Editing an antibody against an AIG2-like protein

The target is a gamma-glutamylcyclotransferase AIG2-like domain-containing protein from Candidatus Pelagibacteraceae, or possibly one domain of it: MIKALFVYGSLQPGAENEKYLKHIKGSWKEGYVLGNLVTEGWGSKIGFPVIRLNNKGDQIKGWLLESDELDRNWKMLDEFEGEEYKRSVTDIYLKDGSKQLAYIYELNE

The starting binder is an antibody Fv, with heavy and light variable domains: VH: QVQLVQSGAELKKPGASVKLSCKASGYTFTNFDISWVKQATGQGLEWIGEIFPSGSGAYYNEKFKGRATLTADKSTSTAYMELRSLRSEDSAVYFCARMLLLFEENIWGTGTTVTVSS VL: DIQMTQSPSSLSASVGDRVTITCKASDHMSNYVAWYQQKPGQAPRLLISGFGKLHTGVPSRFSGSGTGKDYTLTISSLQPEDFATYYCQQSIILPTTFGGGTKVEIK

In silico complex, binder last:
């Protein structure tokens, strides 16, 4: 069971909508995902990052939240991100050279 | 008071190595990245890399990978940047900084001048 | 690597002038562009963090705006202490990159 969410936009620590994650007990680590920032989607048009996953793409920085509490929060997070995003699984690359599977909200094409 | 205190000026010959230090105080050292930035005299800013002290991992600008090594000592709250095989173009001021851009206090050290001269 | 093209490289202005500095990214940055001020012999000072947020303690005459690839720092009424060099920065795509700088000089 994957118990991790990678955030790279307004849900990040210190970002505009971090409040949606502040109540979730867990650990935070910096990392990156492979992909491309895109211009599609409502969030991109107002300046929020939107990623299309791509194993040959750019290294896009973000934060990994690991928490046993994510299971009961997926519905709320999916509703917050809306129809323009889909929740996918990808490798997250950590600074120690390791990688870890996590959920991520990417462009819903 | 949050501070990053950098080691003193260095004079080196080409081919030598230098190891610069950056001691953090006033915050929990292991919670934040430390970045290293180069500025040659009269020039712009060039990112060397960053280290997350808790994990001892680092990201590097490819231009410096292989010559630069970033490390951290959690017990002394000190980050280090070692630059090997020094050349004259490595003469610069080197800053350490806590540069998380997402609404946290952005703190820079005062810089360490490295002069590479034969 | 993301190139941050900053313009102009220098400008001359008088106290009270409105100053505009631009930064064009080689790819979309989604408002993750920061602005720094640097005076001779000093470390850079953060003015505007991501999403155009004014950093604590920075005067309100400084503002940042932009979307996509195009970002602007504005000083609405230049003060004597604002003569400095200004840099833009992106850090969302590794490696972190800075603009080439804009030197603001007294006319």
């Amino acid at each position: 069971m994957i118990k991790a969410l990678f955030v790279y936009g307004s849900l990040q620590p210190g970002a505009e909508n971090e409040k949606y994650l502040k109540h979730i007990k867990g650990s935070w680590k910096e990392g990156y995902v492979l992909g491309n920032l895109v211009t599609e989607g409502w969030g991109s048009k107002i300046g929020f990052p939107v990623i299309r996953l791509n194993n040959k793409g750019d290294q896009i920085k973000g934060w990994l939240l690991e928490s046993d509490e994510l299971d009961r929060n997926w519905k709320m997070l999916d509703e917050f991100e809306g129809e323009e995003y889909k929740r996918s699984v990808t490798d997250i690359y950590l600074k120690d050279g390791s990688k870890q599977l996590a959920y991520i909200y990417e462009l819903n094409e | 008071q949050v501070q990053l205190v950098q080691s003193g000026a260095e004079l080196k010959k080409p081919g030598a190595s230098v190891k610069l230090s950056c001691k953090a105080s006033g915050y929990t050292f292991t919670n934040f990245d430390i970045s290293w930035v180069k500025q040659a005299t009269g020039q712009g800013l060039e990112w060397i890399g960053e280290i997350f002290p808790s994990g001892s991992g680092a990201y590097y600008n490819e231009k410096f990978k292989g010559r630069a090594t970033l490390t951290a000592d959690k017990s002394t709250s000190t980050a280090y940047m070692e630059l090997r095989s020094l050349r004259s173009e490595d003469s610069a001021v080197y800053f350490c900084a806590r540069m998380l851009l997402l609404f946290e206090e952005n703190i820079w050290g005062t810089g360490t001048t490295v002069t590479v001269s034969s | 690597d993301i190139q941050m093209t900053q313009s102009p490289s220098s400008l001359s202005a008088s106290v009270g002038d409105r100053v505009t500095i631009t930064c064009k990214a080689s790819d979309h940055m989604s408002n993750y562009v920061a602005w720094y001020q640097q005076k001779p012999g000093q470390a850079p000072r953060l003015l505007i963090s991501g999403f155009g947020k004014l950093h604590t303690g920075v005067p309100s005459r400084f503002s940042g705006s932009g979307t996509g690839k195009d970002y602007t720092l504005t000083i609405s009424s230049l003060q004597p202490e604002d003569f400095a060099t200004y840099y833009c920065q992106q850090s969302i795509i590794l490696p972190t990159t800075f603009g080439g700088g804009t030197k603001v000089e007294i006319k």

Residues are numbered sequentially along each chain. Every structure and outcome here is a computer prediction, untested by experiment.

The site on the target spans strands and loops. The strands present charged Glu30, Asp58 and Lys61 among Tyr32, Leu37, Gln59 and Ile60, while the loops supply Gly14, Ala15, Gly47 to Pro49, and Lys95. Each round edits the best design so far, called the parent.

What happens when light p.Ser30Tyr puts a phenol ring in CDR-L1, where a small serine rests against target Pro49? The edit is expected to hurt, and the parent stays. No reliable bound arrangement emerges, so we can only infer that the ring or its hydroxyl is hard to accommodate.

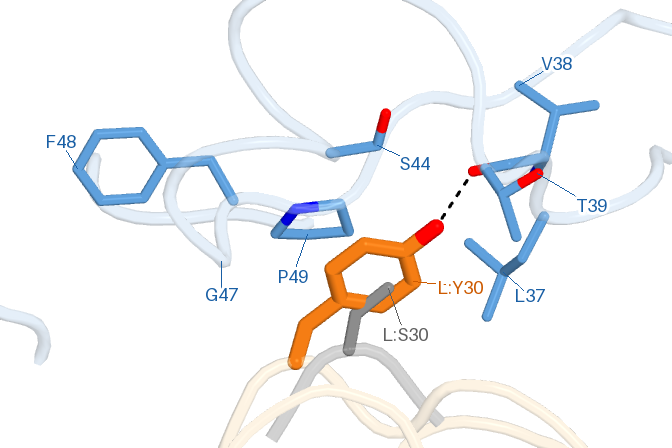
Light p.Ser30Tyr, with the old side chain in gray, the new one in orange, and target residues including Leu37, Ser44 and Pro49 in blue. Here and below, any dashes link polar atoms that lie close in one sampled model; the description keeps to bonds found in a majority of the models.

How does light p.Ser30Phe fare, offering target Pro49 the same ring without the hydroxyl? It performs about like the parent in silico, so serine remains. The phenylalanine touches target Leu37, Ser44, Gly47, Phe48 and Pro49, but heavy Phe52, light Asn31 and light Ile92 lose their packing on target Lys95, Gly47 and Ile60, respectively. Gains and losses may cancel. Since a ring can fit, tyrosine's difficulty probably involves its hydroxyl.

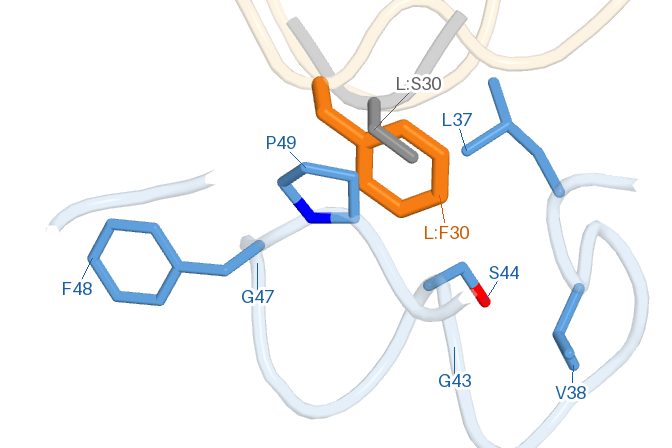
Light p.Ser30Phe among target residues including Leu37, Ser44, Phe48 and Pro49.

In CDR-L3, light Leu94 lies against target Tyr32, Gln59 and Lys61, and its backbone hydrogen-bonds to that of Gln59. What does light p.Leu94Val do? It is predicted to diminish binding and is dropped. The variant cannot be placed with confidence. Valine, shorter and branched nearer the backbone, may fail to reach the surface leucine covers.

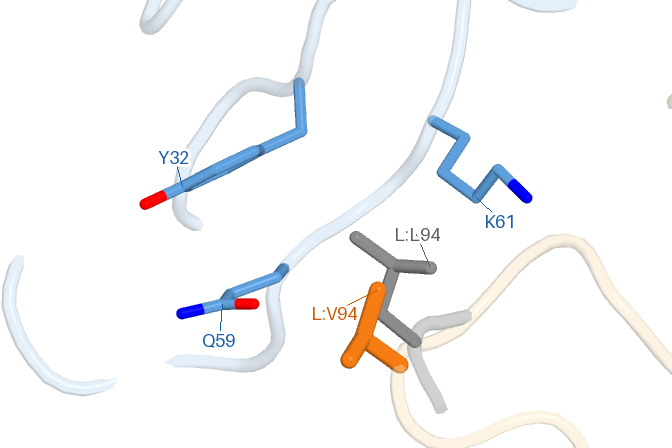
Light p.Leu94Val beside target Tyr32, Gln59 and Lys61.

What about heavy p.Ile51Trp, which enlarges a CDR-H2 residue that only grazes target Lys95? This variant underperforms in silico, and isoleucine stays. Its bound position is uncertain. An isoleucine here commonly faces into the antibody's own fold, so a bulky indole might distort the loop.

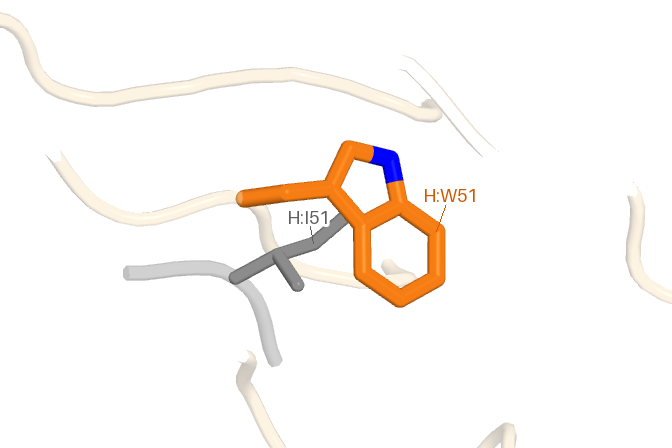
Heavy p.Ile51Trp, with no target residue near enough to draw.

Heavy Leu101, in CDR-H3, has no consistent contact with the target. What follows from heavy p.Leu101Pro? The edit is predicted to boost binding, and this design becomes the parent. Proline makes no consistent contact either, so contacts do not explain the gain. Its ring restricts the backbone, which may favor a useful loop shape.

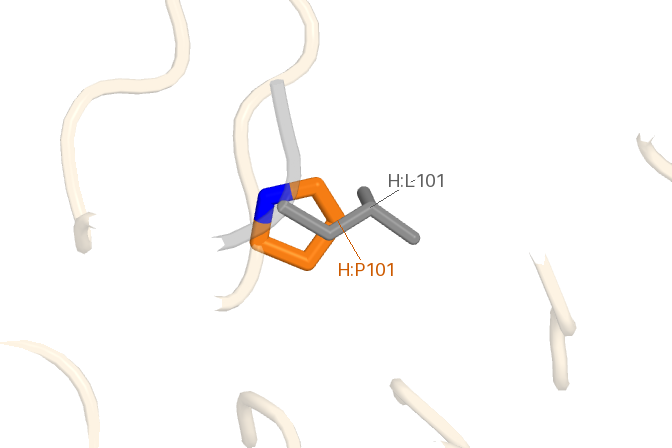
Heavy p.Leu101Pro, with no target residue within drawing distance.

How much does side-chain shape matter at light Ile93, which meets target Leu37 and Asp58 from CDR-L3? Light p.Ile93Leu keeps the size and moves a branch. It is expected to hurt greatly, and the parent stands. With no dependable model of the complex, a reasonable guess is that isoleucine's branch near the backbone supports both the packing and an extended loop conformation.

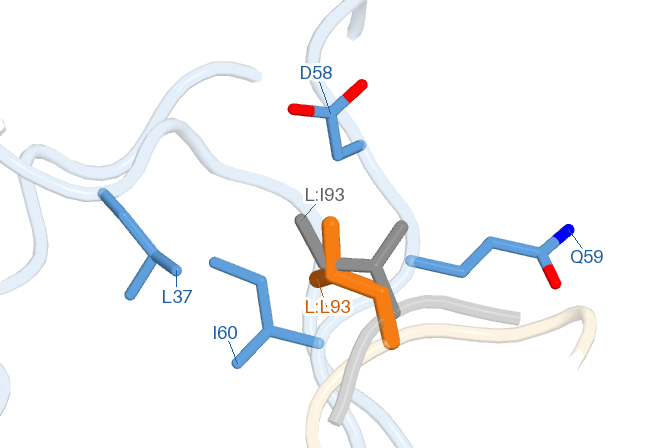
Light p.Ile93Leu beside target Leu37, Asp58, Gln59 and Ile60.

Now that the parent carries heavy Pro101, what does light p.Leu94Val do to the leucine's seat on target Tyr32, Gln59 and Lys61? Again the variant underperforms in silico and is set aside. Its placement is again unresolved, and the same result in two backgrounds suggests that leucine's reach matters in both.

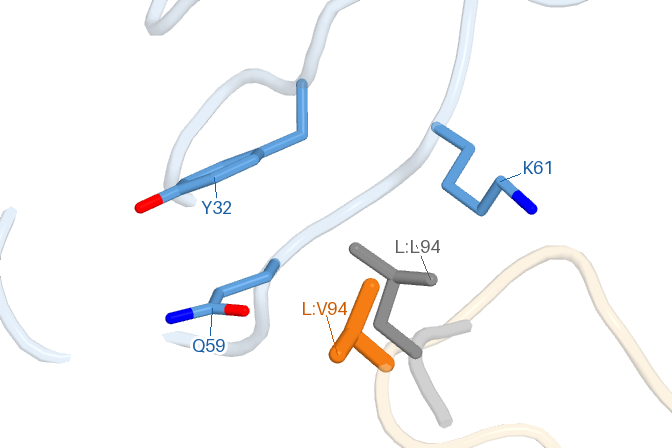
Light p.Leu94Val with target Tyr32, Gln59 and Lys61 around it.

Heavy Ala58 in CDR-H2 just brushes target Lys95. What comes of adding a hydroxyl and a methyl through heavy p.Ala58Thr? Binding is predicted to diminish sharply, so alanine is retained. No trustworthy contacts can be read, but a branched residue may crowd the loop where it approaches the target.

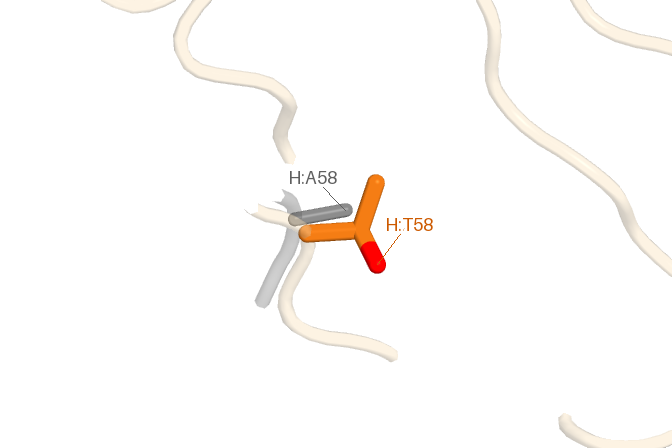
Heavy p.Ala58Thr, with no target residue close enough to appear.

In the parent, light Tyr32 of CDR-L1 leans on target Pro49 and hydrogen-bonds to target Gln12. How does light p.Tyr32Arg compare? It underperforms badly in silico and is discarded. The complex has no clear geometry. Arginine can donate hydrogen bonds, but its flexible, charged chain probably cannot replace an aromatic face against proline.

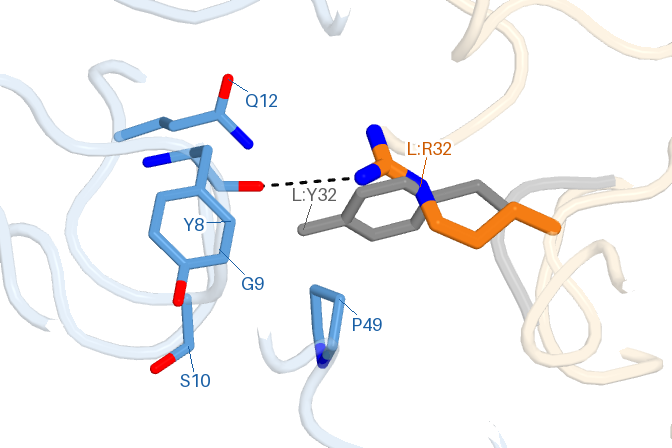
Light p.Tyr32Arg near target Tyr8, Gly9, Ser10, Gln12 and Pro49.

Suppose light Leu94, still against target Tyr32, Gln59 and Lys61, becomes polar through light p.Leu94Gln. Which way does this round go? The edit is expected to hurt severely, and leucine stays. No convincing bound arrangement is found. Glutamine has length and valine has hydrophobicity, so the position seems to need both together.

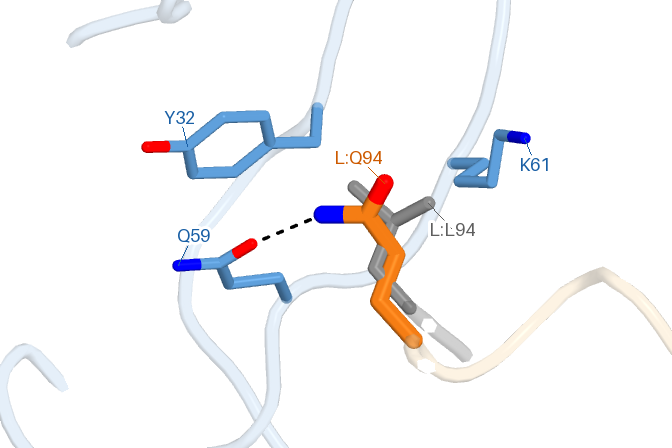
Light p.Leu94Gln alongside target Tyr32, Gln59 and Lys61.

Heavy Asp33 in CDR-H1 forms a salt bridge with target Lys95 but also sits near the like charge of target Glu30. What is the net effect of neutralizing it with heavy p.Asp33Gln? The change is predicted to diminish binding greatly and is not kept. The new contacts are uncertain, though losing the bridge plausibly costs more than easing the repulsion returns.

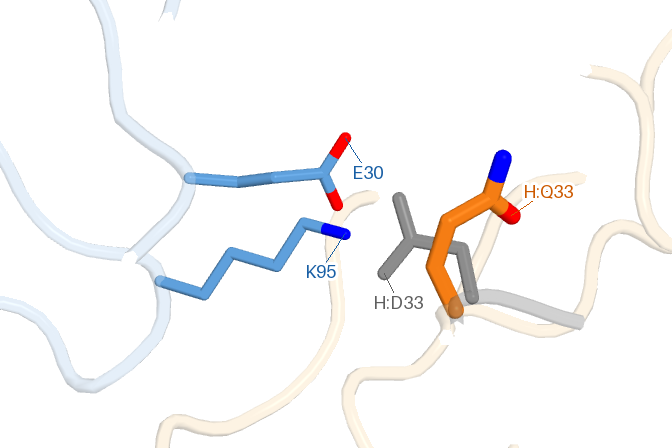
Heavy p.Asp33Gln, laid onto the parent's pose, with target Glu30 and Lys95.

And if heavy p.Asp33Glu keeps the charge near target Lys95 and Glu30 while adding a methylene? This too underperforms by a wide margin in silico, leaving aspartate in place. Again the antibody cannot be placed reliably. Both replacements are longer than aspartate, which suggests that charge alone is insufficient and the short reach matters.

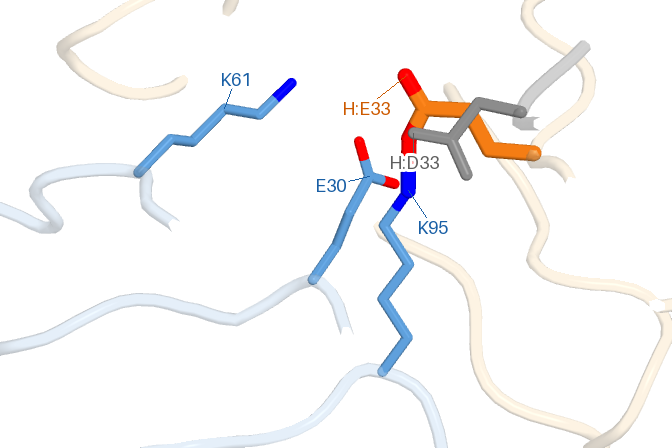
Heavy p.Asp33Glu near target Glu30, Lys61 and Lys95.

Heavy Gly57 in CDR-H2 makes only glancing contact with target Lys95 and Asp96. What should we expect from an acid here, heavy p.Gly57Glu? It is expected to hurt a great deal, and glycine remains. No firm structure shows why. Target Asp96 might repel the glutamate, or the turn may need backbone angles that glycine adopts most easily.

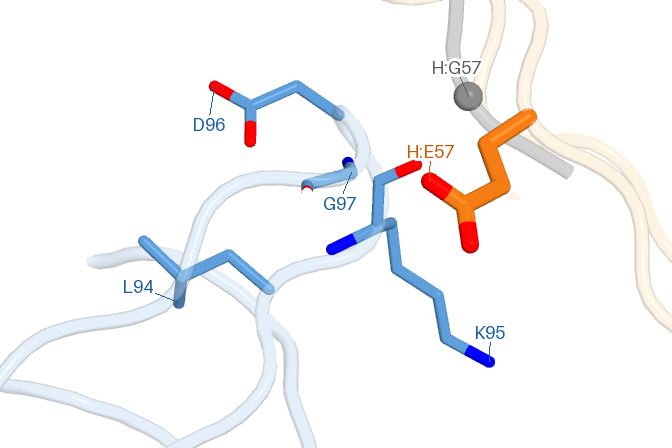
Heavy p.Gly57Glu beside target Leu94, Lys95, Asp96 and Gly97.

Light Ile92 in CDR-L3 nestles against target Leu37 and Ile60 and shares a backbone hydrogen bond with target Lys61. What does trimming one carbon, light p.Ile92Val, accomplish? Predicted binding diminishes steeply, so the parent is unchanged. The bound geometry is in doubt, but that carbon may complete a hydrophobic contact that steadies the backbone pairing.

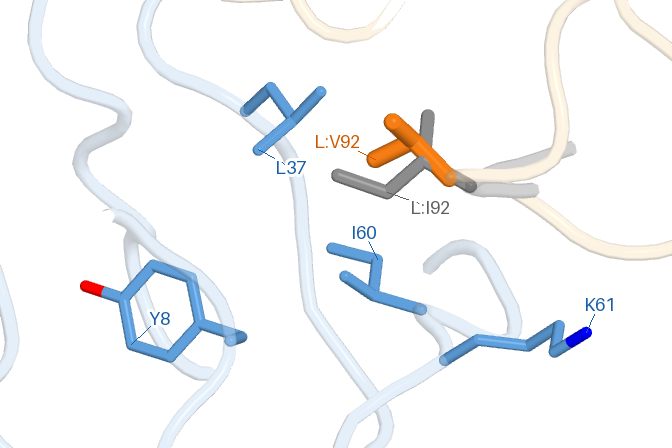
Light p.Ile92Val with target Tyr8, Leu37, Ile60 and Lys61.

Heavy Glu50 in CDR-H2 forms salt bridges with target Lys61 and Lys95, lying against the latter and close to target Glu30. How does the small, neutral replacement heavy p.Glu50Ser fare? It underperforms heavily in silico and is dropped. The model settles on no clear complex. Serine presumably leaves both lysines without an important countercharge.

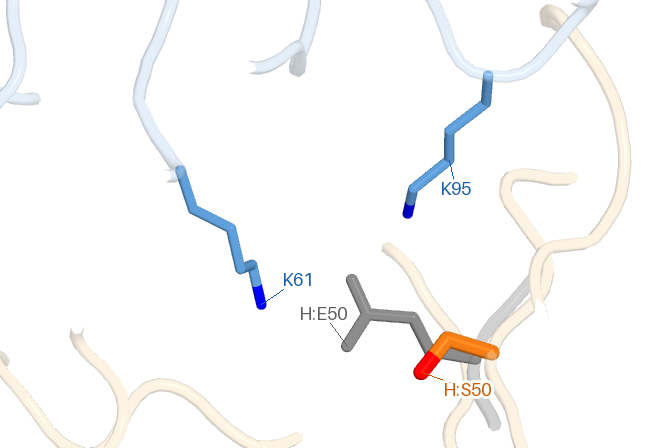
Heavy p.Glu50Ser, laid onto the parent's pose, with target Lys61 and Lys95.

Over in CDR-L2, light Phe51 rests on target Phe48. What difference does a hydroxyl make in light p.Phe51Tyr? Predicted binding is essentially unchanged, and phenylalanine is kept. The tyrosine sits against target Pro49 instead, apparently trading one ring contact for another of similar worth.

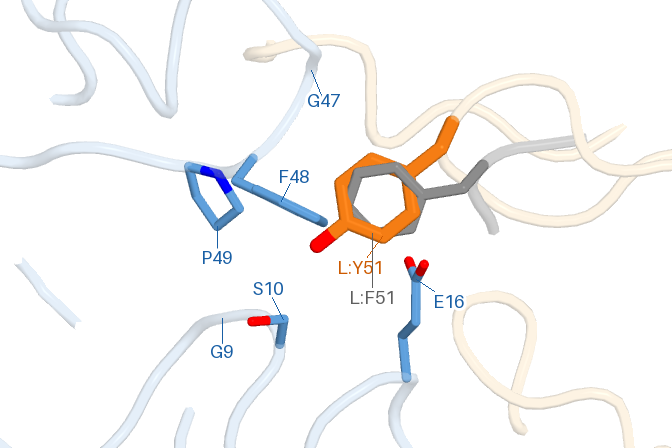
Light p.Phe51Tyr among target residues including Gly47, Phe48 and Pro49.

Heavy Asn106 in CDR-H3 has no lasting contact with the target. What happens when heavy p.Asn106Asp turns its amide into an acid? The variant strongly outperforms the parent in silico and takes its place. Aspartate makes no lasting contact either, but the interface shifts. Heavy Ser56 gains a backbone hydrogen bond with target Asp96, heavy Tyr59 meets target Leu94, and heavy Pro101 meets target Pro13, while light Ile92 leaves target Leu37. The effect seems indirect, perhaps through the way the base of CDR-H3 is held.

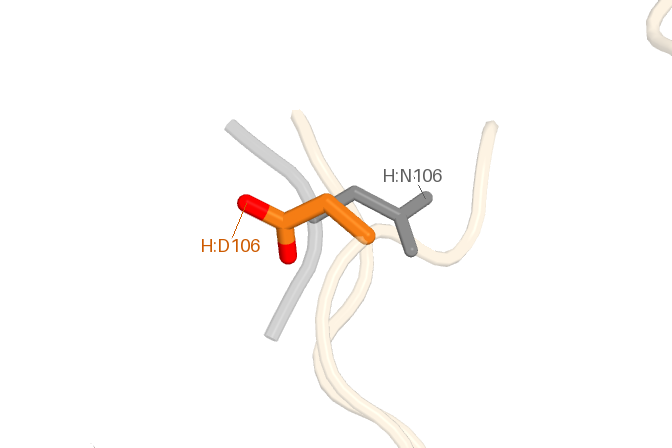
Heavy p.Asn106Asp, with no target residue near enough to show.

Heavy Pro101 now touches target Pro13, and its backbone hydrogen-bonds to target Trp63. What does heavy p.Pro101Ile bring? It is expected to hurt, so proline stays. Isoleucine keeps both interactions and adds packing on target Trp63. Elsewhere, however, heavy Ala58 loses its backbone bond to target Lys95, heavy Tyr59 parts from target Leu94, and heavy Leu102 from target Gly14. With proline ahead of both leucine and isoleucine, backbone restraint probably matters more here than hydrophobic bulk.

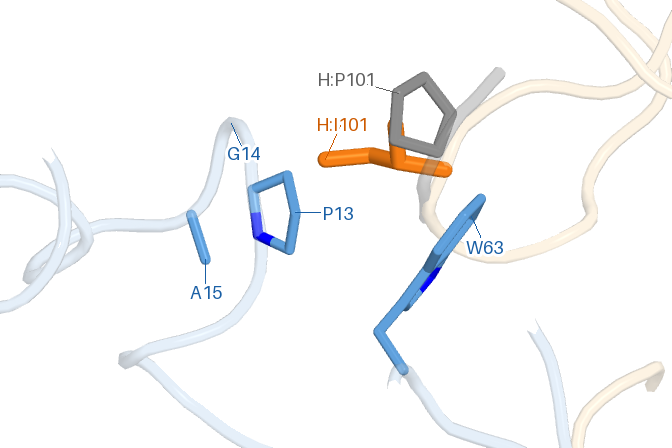
Heavy p.Pro101Ile beside target Pro13, Gly14, Ala15 and Trp63.

The best design overall carries heavy p.Leu101Pro + p.Asn106Asp, far outperforms the start in silico, and has a confidently modelled interface: VH: QVQLVQSGAELKKPGASVKLSCKASGYTFTNFDISWVKQATGQGLEWIGEIFPSGSGAYYNEKFKGRATLTADKSTSTAYMELRSLRSEDSAVYFCARMLPLFEEDIWGTGTTVTVSS VL: DIQMTQSPSSLSASVGDRVTITCKASDHMSNYVAWYQQKPGQAPRLLISGFGKLHTGVPSRFSGSGTGKDYTLTISSLQPEDFATYYCQQSIILPTTFGGGTKVEIK

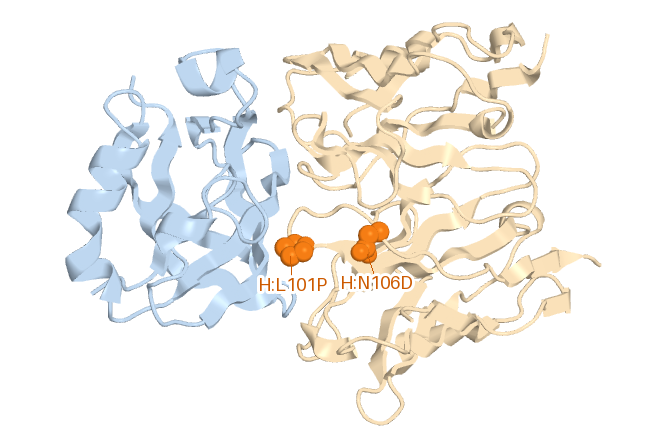
The whole final complex, with the target in pale blue, the binder in pale orange, and heavy Pro101 and Asp106 as orange spheres.

So what does this target want from a binder? Along its strand from Asp58 to Lys61, the predictions favor backbone pairing supported by precisely shaped aliphatic residues: light Ile92, Ile93 and Leu94. At target Lys95 and Lys61 they favor the acids heavy Asp33 and Glu50, despite nearby target Glu30. They also favor aromatic light Tyr32 against target Pro49, while light position 51 accepts phenylalanine or tyrosine, and light position 30 serine or phenylalanine. Heavy Tyr59, Leu102 and Phe103 and light His28 add modelled contacts, though no round tests them.

In CDR-H3, the predictions prefer heavy Pro101 and Asp106, probably for the loop shape they support. They argue against shortening, rebranching or adding polarity to the CDR-L3 side chains, replacing the two lysine-facing acids, enlarging heavy Ile51, Gly57 or Ala58, and placing tyrosine at light position 30 or arginine at light position 32.